# Design review: a nanobody against a Vibrionaceae twin-arginine leader-binding protein

The nanobody covered a mostly helical surface of the Vibrionaceae twin-arginine leader-binding protein for DmsA and TorA. The site combined a hydrophobic patch of leucine, methionine and tyrosine side chains with polar neighbours and a short strand whose backbone was available for hydrogen bonding. All structures and binding outcomes here came from computation, not experiment.

Target sequence: MENISAAAKLFGSLFYYPLNNENNTQYINYIKQSEDLDDTEFSNFIRAYEATDNELVADDFQRLFEGCDVMPAPPWGSVYLDREQVIFGDSTLRFRQFLLNHNIELNTGMREPEDQFGLSLLAMAMMIDQEKDESVISELLSEHLLPWSYHYLELVKKHSKTDVYKTLSDITAGWLAALQKELNITPHEYKLYF

Starting nanobody sequence: QVQLQESGGGLVQPGGSLRLSCAASGFTFSHNEMYWVRQAPEKGLEWVSTIMGSDALIHYKDSVKGRFTVSRDNAKNTLYLQMNSLKPEDAAQYYCARGGGFGNPYAYRGQGTQVTVSS

The predicted pose of the binder on its target:
Amino acid sequence: MENISAAAKLFGSLFYYPLNNENNTQYINYIKQSEDLDDTEFSNFIRAYEATDNELVADDFQRLFEGCDVMPAPPWGSVYLDREQVIFGDSTLRFRQFLLNHNIELNTGMREPEDQFGLSLLAMAMMIDQEKDESVISELLSEHLLPWSYHYLELVKKHSKTDVYKTLSDITAGWLAALQKELNITPHEYKLYF
Amino acid sequence: QVQLQESGGGLVQPGGSLRLSCAASGFTFSHNEMYWVRQAPEKGLEWVSTIMGSDALIHYKDSVKGRFTVSRDNAKNTLYLQMNSLKPEDAAQYYCARGGGFGNPYAYRGQGTQVTVSS
């Protein structure tokens, strides 16, 4: 579980914060210092990160995760899980209630949906760090995250303009698949509307 | 160097309130998840609350939910814990802690501040 929490923090941070944010530069530097980097799936990500202008990465992040126009890969679960394809849909409210039942809350009310992909992973890490039952983590994954995550990550890969987010999407999907297998999770089959 | 300095502890009656502060320096405060932990006599460290660097998500121990409020002011590099409806079981040395990444959430702690609850 500690390794799962560490990975959830890393991937959560990479999908929630811009890569030049110090949360992410600390993780990237840690990965770059790894003795076995060339033997990991992160080698392509680091190579892409090193080869891509910081301004291009920042533009791609804003377009993919913070956009003020039509977004090609909206990072919120309710866009996929609810017929209306909007933020703060019914699935957001169910996830919010799930988090509240486990003493996790948004500090600032309704400024952003809890079901943002990166934020959801960070919330899972918070639960793991406080030794929540594996069944609680399995519920988060099977009901609230995995039903839309793989499709979401395919869209991120398809629509990203940098190899940074293309490689990150592949690594993250592989990690979720490994986690799903390790915890013996069967994601609920929901109709996706995006 | 990472430095954390807690303050605001003291003696309070049951049902009273205190506000703890933690001054941070030597790192980019706004980018780091912060924790409140406490230690009563003859006990180990007990987690109280976690707050994200952006302060978007907050997590509370069951026994303090609804009574304690964690907050941060990233412009002042300061972490806060507002403690209301204090109980004798809340009496402890309170520490703020910075996450150390990869499985070490309490890697950096201050000296602590004492909270005493007595009639």
């Amino acid at each position: 579980m500690e390794n799962i929490s560490a990975a959830a923090k890393l991937f959560g941070s990479l999908f929630y914060y811009p890569l030049n944010n110090e949360n992410n530069t600390q993780y990237i530097n840690y990965i770059k210092q790894s003795e076995d980097l060339d033997d990991t799936e992160f080698s392509n990500f680091i190579r892409a990160y090193e080869a891509t202008d910081n301004e291009l990465v920042a533009d791609d992040f804003q377009r993919l995760f913070e956009g003020c126009d039509v977004m090609p890969a909206p990072p919120w679960g309710s866009v996929y899980l609810d017929r209306e394809q909007v933020i703060f849909g019914d699935s957001t409210l169910r996830f919010r209630q799930f988090l509240l039942n486990h003493n996790i809350e948004l500090n600032t009310g309704m400024r952003e949906p809890e079901d943002q992909f990166g934020l959801s992973l960070l919330a899972m890490a918070m639960m793991i760090d406080q030794e929540k039952d594996e069944s609680v983590i399995s519920e988060l994954l099977s009901e609230h995250l995995l039903p839309w995550s793989y499709h979401y990550l395919e869209l991120v890969k398809k629509h990203s303009k940098t190899d940074v987010y293309k490689t990150l999407s592949d690594i993250t999907a592989g990690w979720l698949a490994a986690l799903q297998k390790e915890l013996n999770i069967t994601p609920h089959e929901y109709k996706l509307y995006f | 160097q990472v430095q954390l300095q807690e303050s605001g502890g003291g003696l309070v009656q049951p049902g009273g309130s205190l506000r703890l502060s933690c001054a941070a320096s030597g790192f980019t405060f706004s980018h780091n998840e912060m924790y409140w932990v406490r230690q009563a006599p003859e006990k180990g460290l007990e987690w109280v609350s976690t707050i994200m660097g952006s302060d978007a998500l907050i997590h509370y121990k069951d026994s303090v939910k609804g009574r304690f409020t964690v907050s941060r002011d990233n412009a002042k590099n300061t972490l806060y814990l507002q403690m209301n409806s204090l109980k004798p079981e809340d009496a402890a040395q309170y520490y703020c802690a910075r996450g150390g990444g990869f499985g070490n959430p309490y890697a950096y702690r201050g000296q602590g501040t004492q909270v005493t609850v007595s009639s």

Numbering runs sequentially along each chain and follows no antibody scheme. The binder's CDR2 loop ran alongside target Asn103 to Asn107, CDR1 lay near target Glu22, and CDR3 reached target Tyr27 and Tyr30. Each design made replacements in the reference, meaning the best binder so far, and was compared with it.

## Glycine in place of His31, aspartate in place of Ser54

Binder His31 rested against target Asn21 and Glu22, while binder Ser54 grazed target Tyr16 and Tyr17. The design underperformed badly in silico and yielded no reliable pose. Glycine may have loosened CDR1, or aspartate may have put a poorly solvated charge beside the aromatic rings.

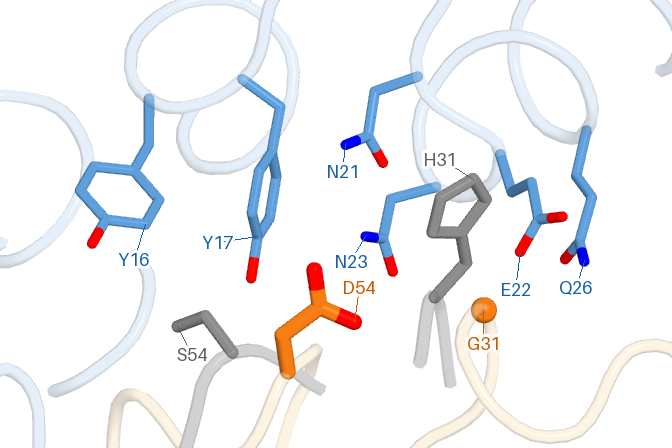
Gly31 and Asp54 (orange) replace the old residues (gray) near target Tyr16, Tyr17, Asn21 and Glu22 (blue). The close-ups each come from a single predicted structure, whose polar contacts are dashed; the text goes by what most predictions agree on, which may be fewer bonds.

## Tyrosine in place of Asp55

In CDR2, Asp55 hydrogen-bonded to target Asn107 through both backbone and side chain. Tyrosine performed about level with the reference in silico and was not adopted. Only the backbone bond remained, suggesting that the carboxylate contributed little.

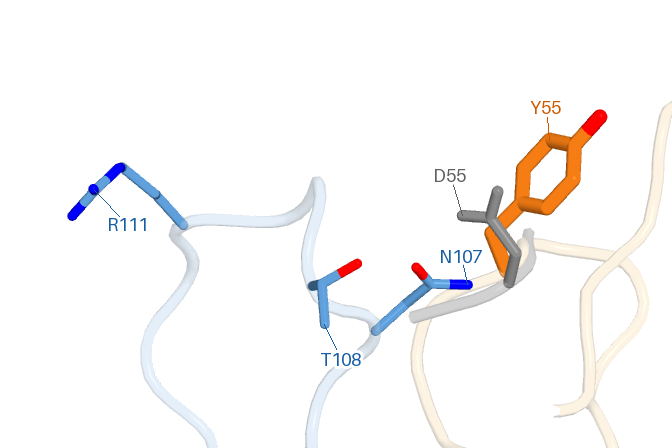
Tyrosine in place of Asp55, with target Asn107, Thr108 and Arg111.

## Glutamate in place of Ala56

Binder Ala56 paired backbone to backbone with target Asn107. This replacement underperformed the reference by a wide margin in silico. No dependable pose emerged, possibly because a long, charged side chain could not fit where the backbones met.

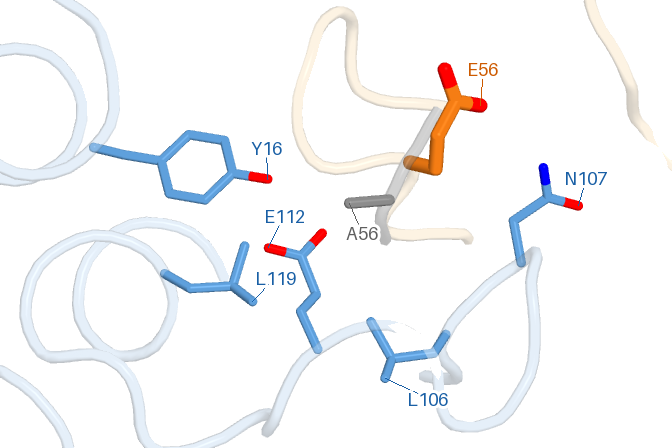
Glutamate in place of Ala56, overlaid on the reference pose near target Leu106, Asn107 and Glu112.

## Tyrosine in place of Thr28, arginine in place of Ala56

Thr28 in CDR1 hydrogen-bonded to target Glu22, and binder Ala56 to the backbone of target Asn107. In silico the pair underperformed heavily, leaving the binder's placement uncertain. Poor results with either charge at position 56 suggested a size limit, although Tyr28 could also have been responsible here.

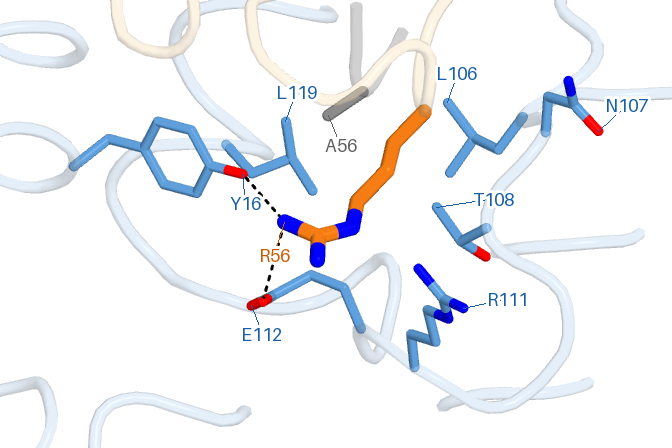
Arginine in place of Ala56, with target Asn107, Arg111 and Glu112.

## Leucine in place of His31, glutamate in place of Phe102

Binder His31 touched target Asn21 and Glu22, and Phe102 in CDR3 lay against target Tyr27 and Tyr30. The design underperformed severely in silico and could not be placed with confidence. Trading an aromatic contact for a charge was a plausible cause, but neither replacement was tested alone.

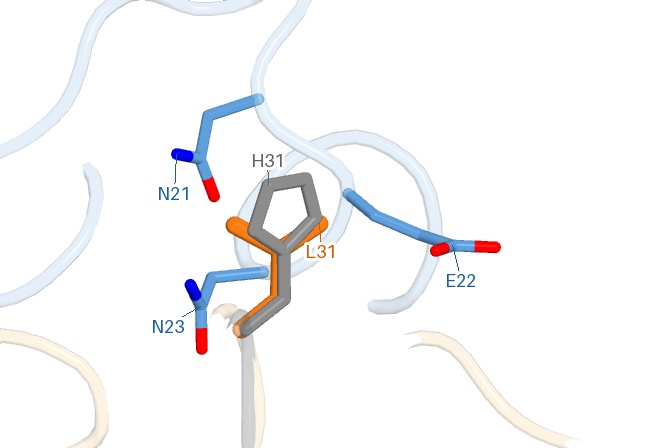
Leucine in place of His31, overlaid on the reference pose near target Asn21, Glu22 and Asn23.

## Threonine in place of Tyr35

Tyr35 in CDR1 made only glancing contact with target Lys9. Threonine greatly underperformed it in silico, with no convincing pose. So faint a contact did not explain the loss; the ring may have supported the binder's own loops.

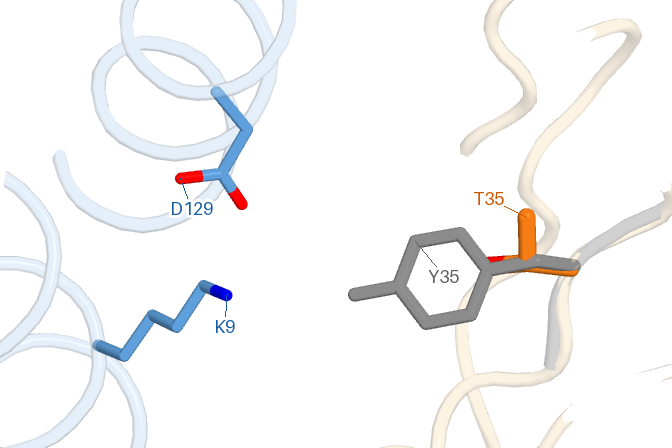
Threonine in place of Tyr35, overlaid on the reference pose near target Lys9 and Asp129.

## Tyrosine in place of Met52, leucine in place of Asp55

Met52 in CDR2 nestled among target Tyr16, Leu119 and Leu122, while binder Asp55 bonded to target Asn107. The combination underperformed sharply in silico and had no trustworthy pose. Because position 55 had tolerated tyrosine, suspicion fell on position 52, where a rigid ring might not fit a space suited to flexible methionine.

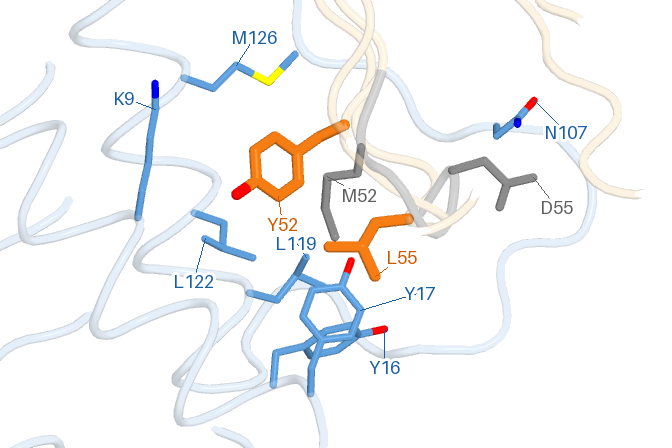
Replacements Tyr52 and Leu55, with target Tyr16, Asn107, Leu119 and Leu122.

## Valine in place of Thr28, isoleucine in place of Leu57

Binder Thr28 bonded to target Glu22, and Leu57 in CDR2 sat against target Leu106, Leu119, Ala123 and Met126. In silico this design underperformed by a large margin, its pose unresolved. Valine removed a hydroxyl and isoleucine moved a branch toward the backbone, so either lost hydrogen bonding or poorer hydrophobic fit could have mattered.

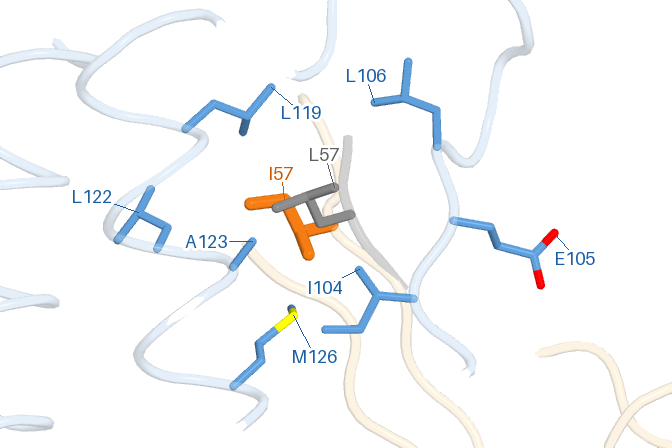
Isoleucine in place of Leu57, overlaid on the reference pose near target Leu106, Leu119, Ala123 and Met126.

## Leucine in place of Gly53, threonine in place of Ser54

Both CDR2 residues brushed target Tyr17, and Ser54 also skimmed target Tyr16. The replacements strongly underperformed in silico, and no reliable complex was predicted. Added bulk may have crowded the tyrosines, or the loop may have needed glycine's backbone freedom.

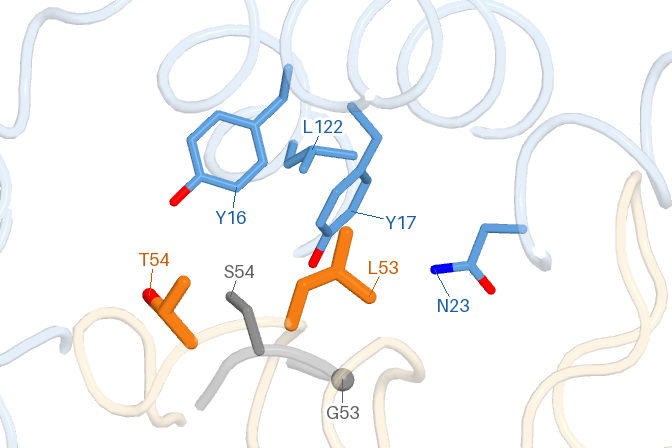
Replacements Leu53 and Thr54, with target Tyr16 and Tyr17.

## Phenylalanine in place of His31

Binder His31 lay against target Asn21 and Glu22. Phenylalanine outperformed it in silico, and this design became the reference. The new ring contacted target Glu22, Asn23 and Gln26, perhaps fitting that helix better. Elsewhere, binder Asp55 lost its side-chain bond to target Asn107, and binder Glu33 came near the like charge of target Asp129.

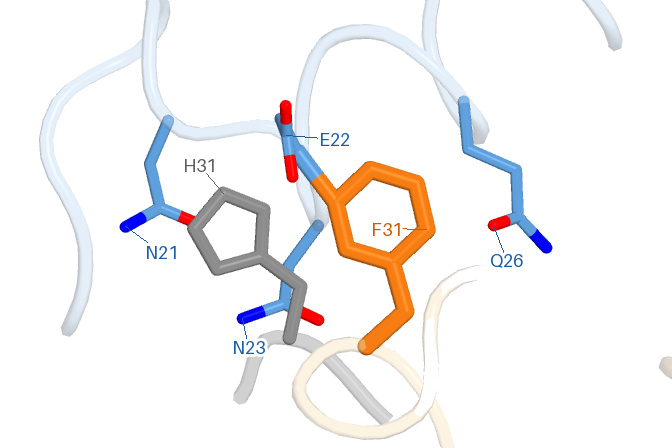
Phenylalanine in place of His31, with target Asn21, Glu22, Asn23 and Gln26.

## Glutamine in place of Ser30, tryptophan in place of His59

Ser30 in CDR1 scarcely reached target Asn23. His59 in CDR2 hydrogen-bonded to the target backbone at His102 and Met126 and pressed against target Asn103, Ile104, Met126 and Gln130. The design underperformed the new reference severely in silico, without a credible pose. Tryptophan was probably too large for this enclosed site, though Gln30 may have contributed.

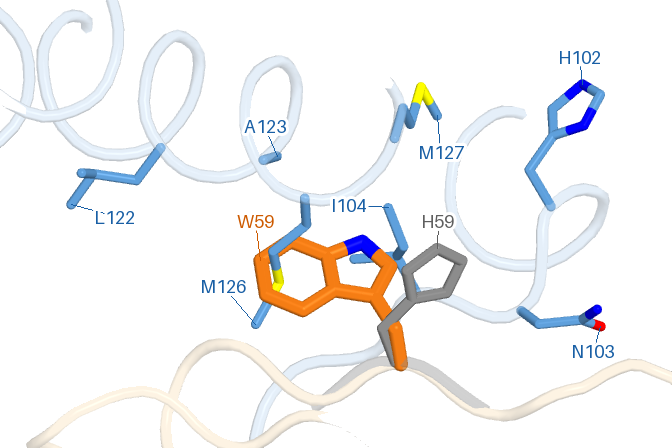
Tryptophan in place of His59, overlaid on the reference pose near target His102, Ile104 and Met126.

## Tyrosine in place of His59

Here binder His59, which bridged the target backbone at His102 and Met126, was replaced alone. Tyrosine underperformed by a wide margin in silico and gave no settled placement. Its longer side chain presumably could not reproduce the hydrogen-bond geometry of histidine's ring nitrogens.

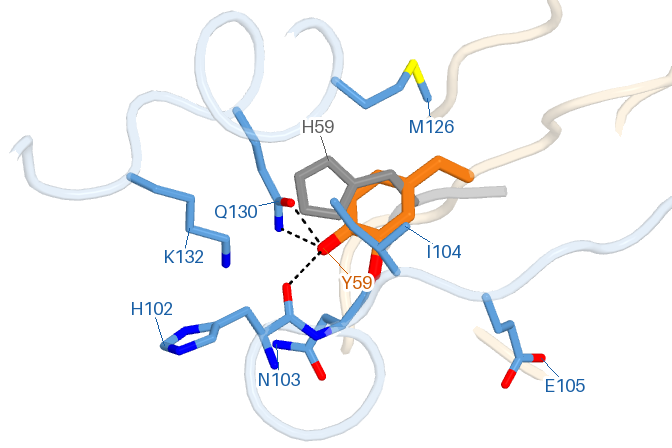
Tyrosine in place of His59, with target His102, Asn103, Met126 and Gln130.

## Serine in place of Phe31, threonine in place of Asn104

Binder Phe31 touched target Glu22, Asn23 and Gln26, whereas Asn104 in CDR3 had no persistent target contact. Together the replacements outperformed the reference in silico, and both were carried forward.

Ser31 touched only target Glu22, and Thr104 still had no steady partner. Binder Asp55 regained its side-chain bond to target Asn107, and binder Tyr106 gained a hydrogen bond to target Gln130. The benefit may have come from resettled loops, but could not be assigned to either replacement.

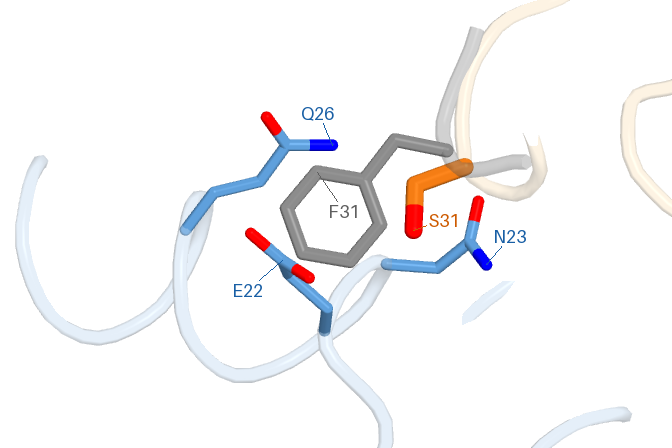
Serine in place of Phe31, with target Glu22, Asn23 and Gln26.

## Tyrosine in place of Thr28, tryptophan in place of Ile58

Binder Thr28 touched and hydrogen-bonded to target Glu22. Ile58 in CDR2 paired with the backbone of target Glu105 and leaned on target Asn107. In silico the design underperformed heavily, with no dependable pose. The large rings could have disrupted the Glu22 bond, the strand pairing or both.

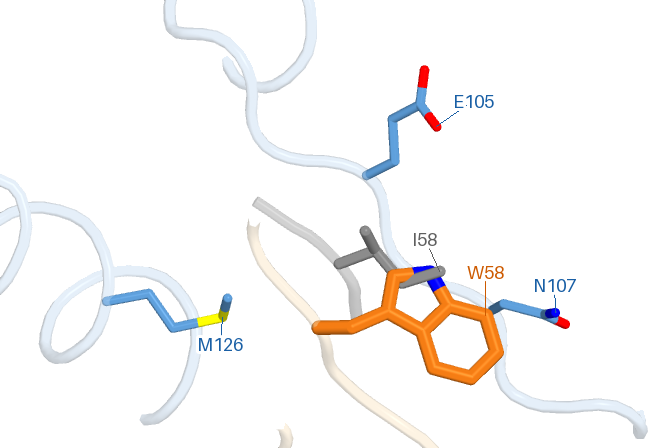
Tryptophan in place of Ile58, with target Glu105, Asn107 and Met126.

## Glutamine in place of Glu33, leucine in place of Thr50

Glu33 in CDR1 formed a salt bridge with target Lys9 while lying near target Asp129. Thr50 in CDR2 lightly touched target Met126 and Gln130. This pair greatly underperformed in silico and could not be positioned reliably. Losing the salt bridge may have outweighed any relief from repulsion, or leucine may have crowded the helix.

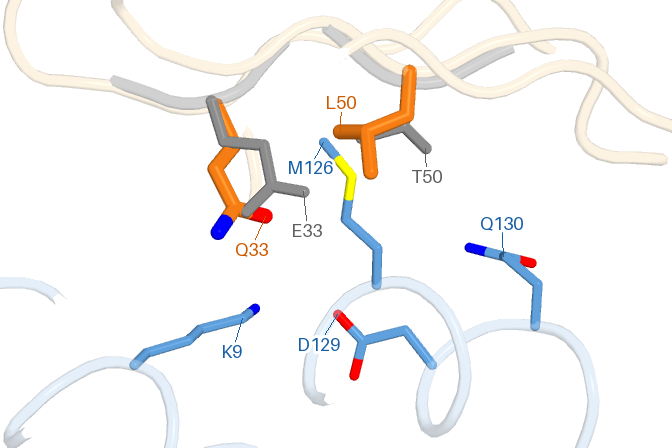
Replacements Gln33 and Leu50, overlaid on the reference pose near target Lys9, Met126, Asp129 and Gln130.

## Tyrosine in place of both His59 and Phe102

Binder His59 bonded to the backbone of target His102, and binder Phe102 rested on target Ala6, Tyr27 and Tyr30. The design underperformed badly in silico, its pose undetermined. Tyr59 alone had already caused a large loss, so this revealed little about Tyr102.

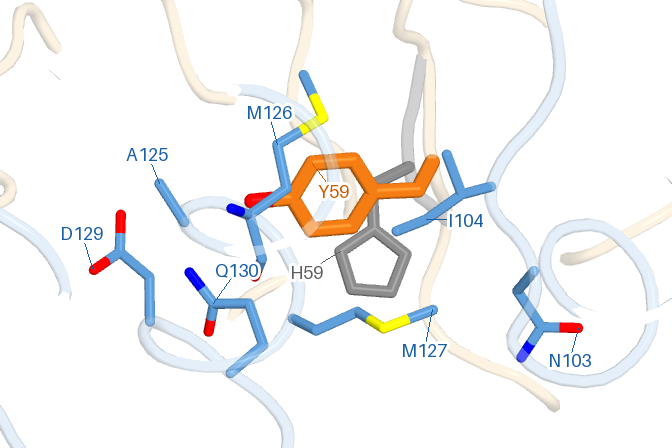
Tyrosine in place of His59, overlaid on the reference pose near target Asn103, Ile104, Met126 and Gln130.

## Asparagine in place of Ser31

Binder Ser31 sat against target Glu22. Asparagine underperformed it by a large margin in silico. The new residue kept that contact and hydrogen-bonded to target Asn21 and Glu22 and, through its backbone, to target Asn23. Binder Thr50 gained contact with target Met126, while binder Tyr106 lost its bond to target Gln130. These contacts did not readily explain so large a loss, although the new bonds may have shifted the binder unfavorably.

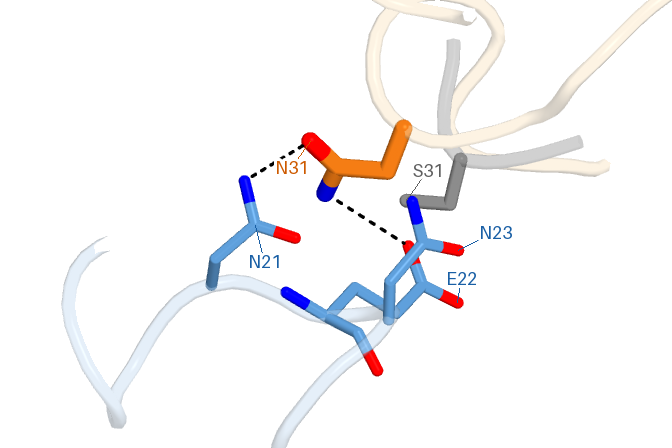
Asparagine in place of Ser31, with target Asn21, Glu22 and Asn23.

## Serine in place of Thr28, glycine in place of Asp55

Binder Thr28 touched and bonded to target Glu22, while binder Asp55 held target Asn107 through backbone and side chain. The design outperformed the reference in silico and succeeded it. Ser28 kept the hydrogen bond without the packing, and Gly55 kept the backbone bond. Glycine may have eased the CDR2 turn, but the replacements were not tested separately.

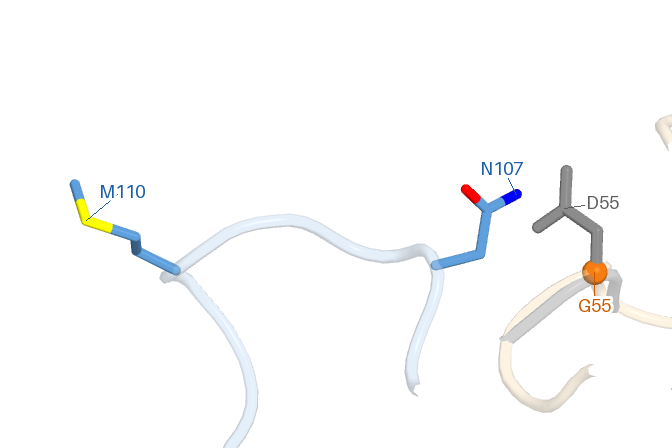
Glycine in place of Asp55, with target Asn107 and Met110.

## Ser28, Ser31, Gly55 and Thr104 together

The best design carried serine in place of both Thr28 and His31, glycine in place of Asp55, and threonine in place of Asn104. It far outperformed the start in silico, and its interface was predicted with confidence.

Its sequence: QVQLQESGGGLVQPGGSLRLSCAASGFSFSSNEMYWVRQAPEKGLEWVSTIMGSGALIHYKDSVKGRFTVSRDNAKNTLYLQMNSLKPEDAAQYYCARGGGFGTPYAYRGQGTQVTVSS

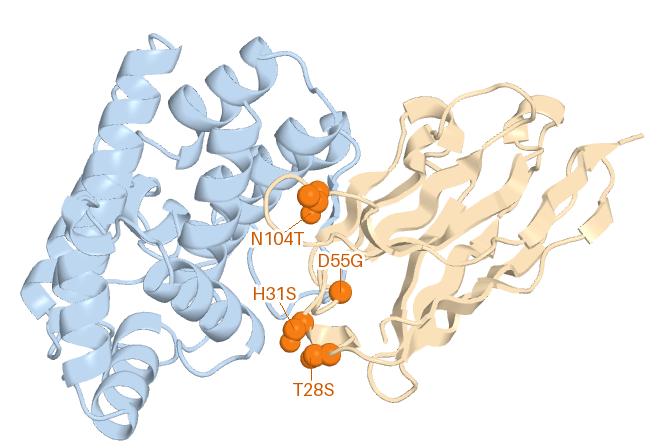
The whole final complex, with the target pale blue, the binder pale orange and the side chains that differ from the start as orange spheres.

## What this target wants from a binder

The predictions favored backbone pairing of binder Ala56, Ile58 and Tyr60 with target Asn107, Glu105 and Asn103, respectively. Beside that strand, binder Met52 and Leu57 supplied aliphatic side chains to the hydrophobic patch, and His59 offered a compact ring able to bond to the target backbone. Binder Phe102 met the target's Tyr27 and Tyr30, and binder Glu33 paired with target Lys9. Framework Trp47, Asp62 and Lys65 also made contacts but were never varied.

Around this core, the predictions favored small residues: a hydroxyl at binder position 28 for target Glu22, serine at 31 and glycine at 55, each adopted as part of a pair. Size alone did not explain position 31, where phenylalanine outperformed histidine and asparagine greatly underperformed serine despite added hydrogen bonds.

The clearest replacements to avoid for predicted binding were Asn31, Thr35, Glu56 and Tyr59, each very costly alone. Paired designs also argued, less certainly, against added bulk at binder positions 28, 50, 52, 53 and 58, altered branching at 57, loss of charge at 33 and a charge at 102.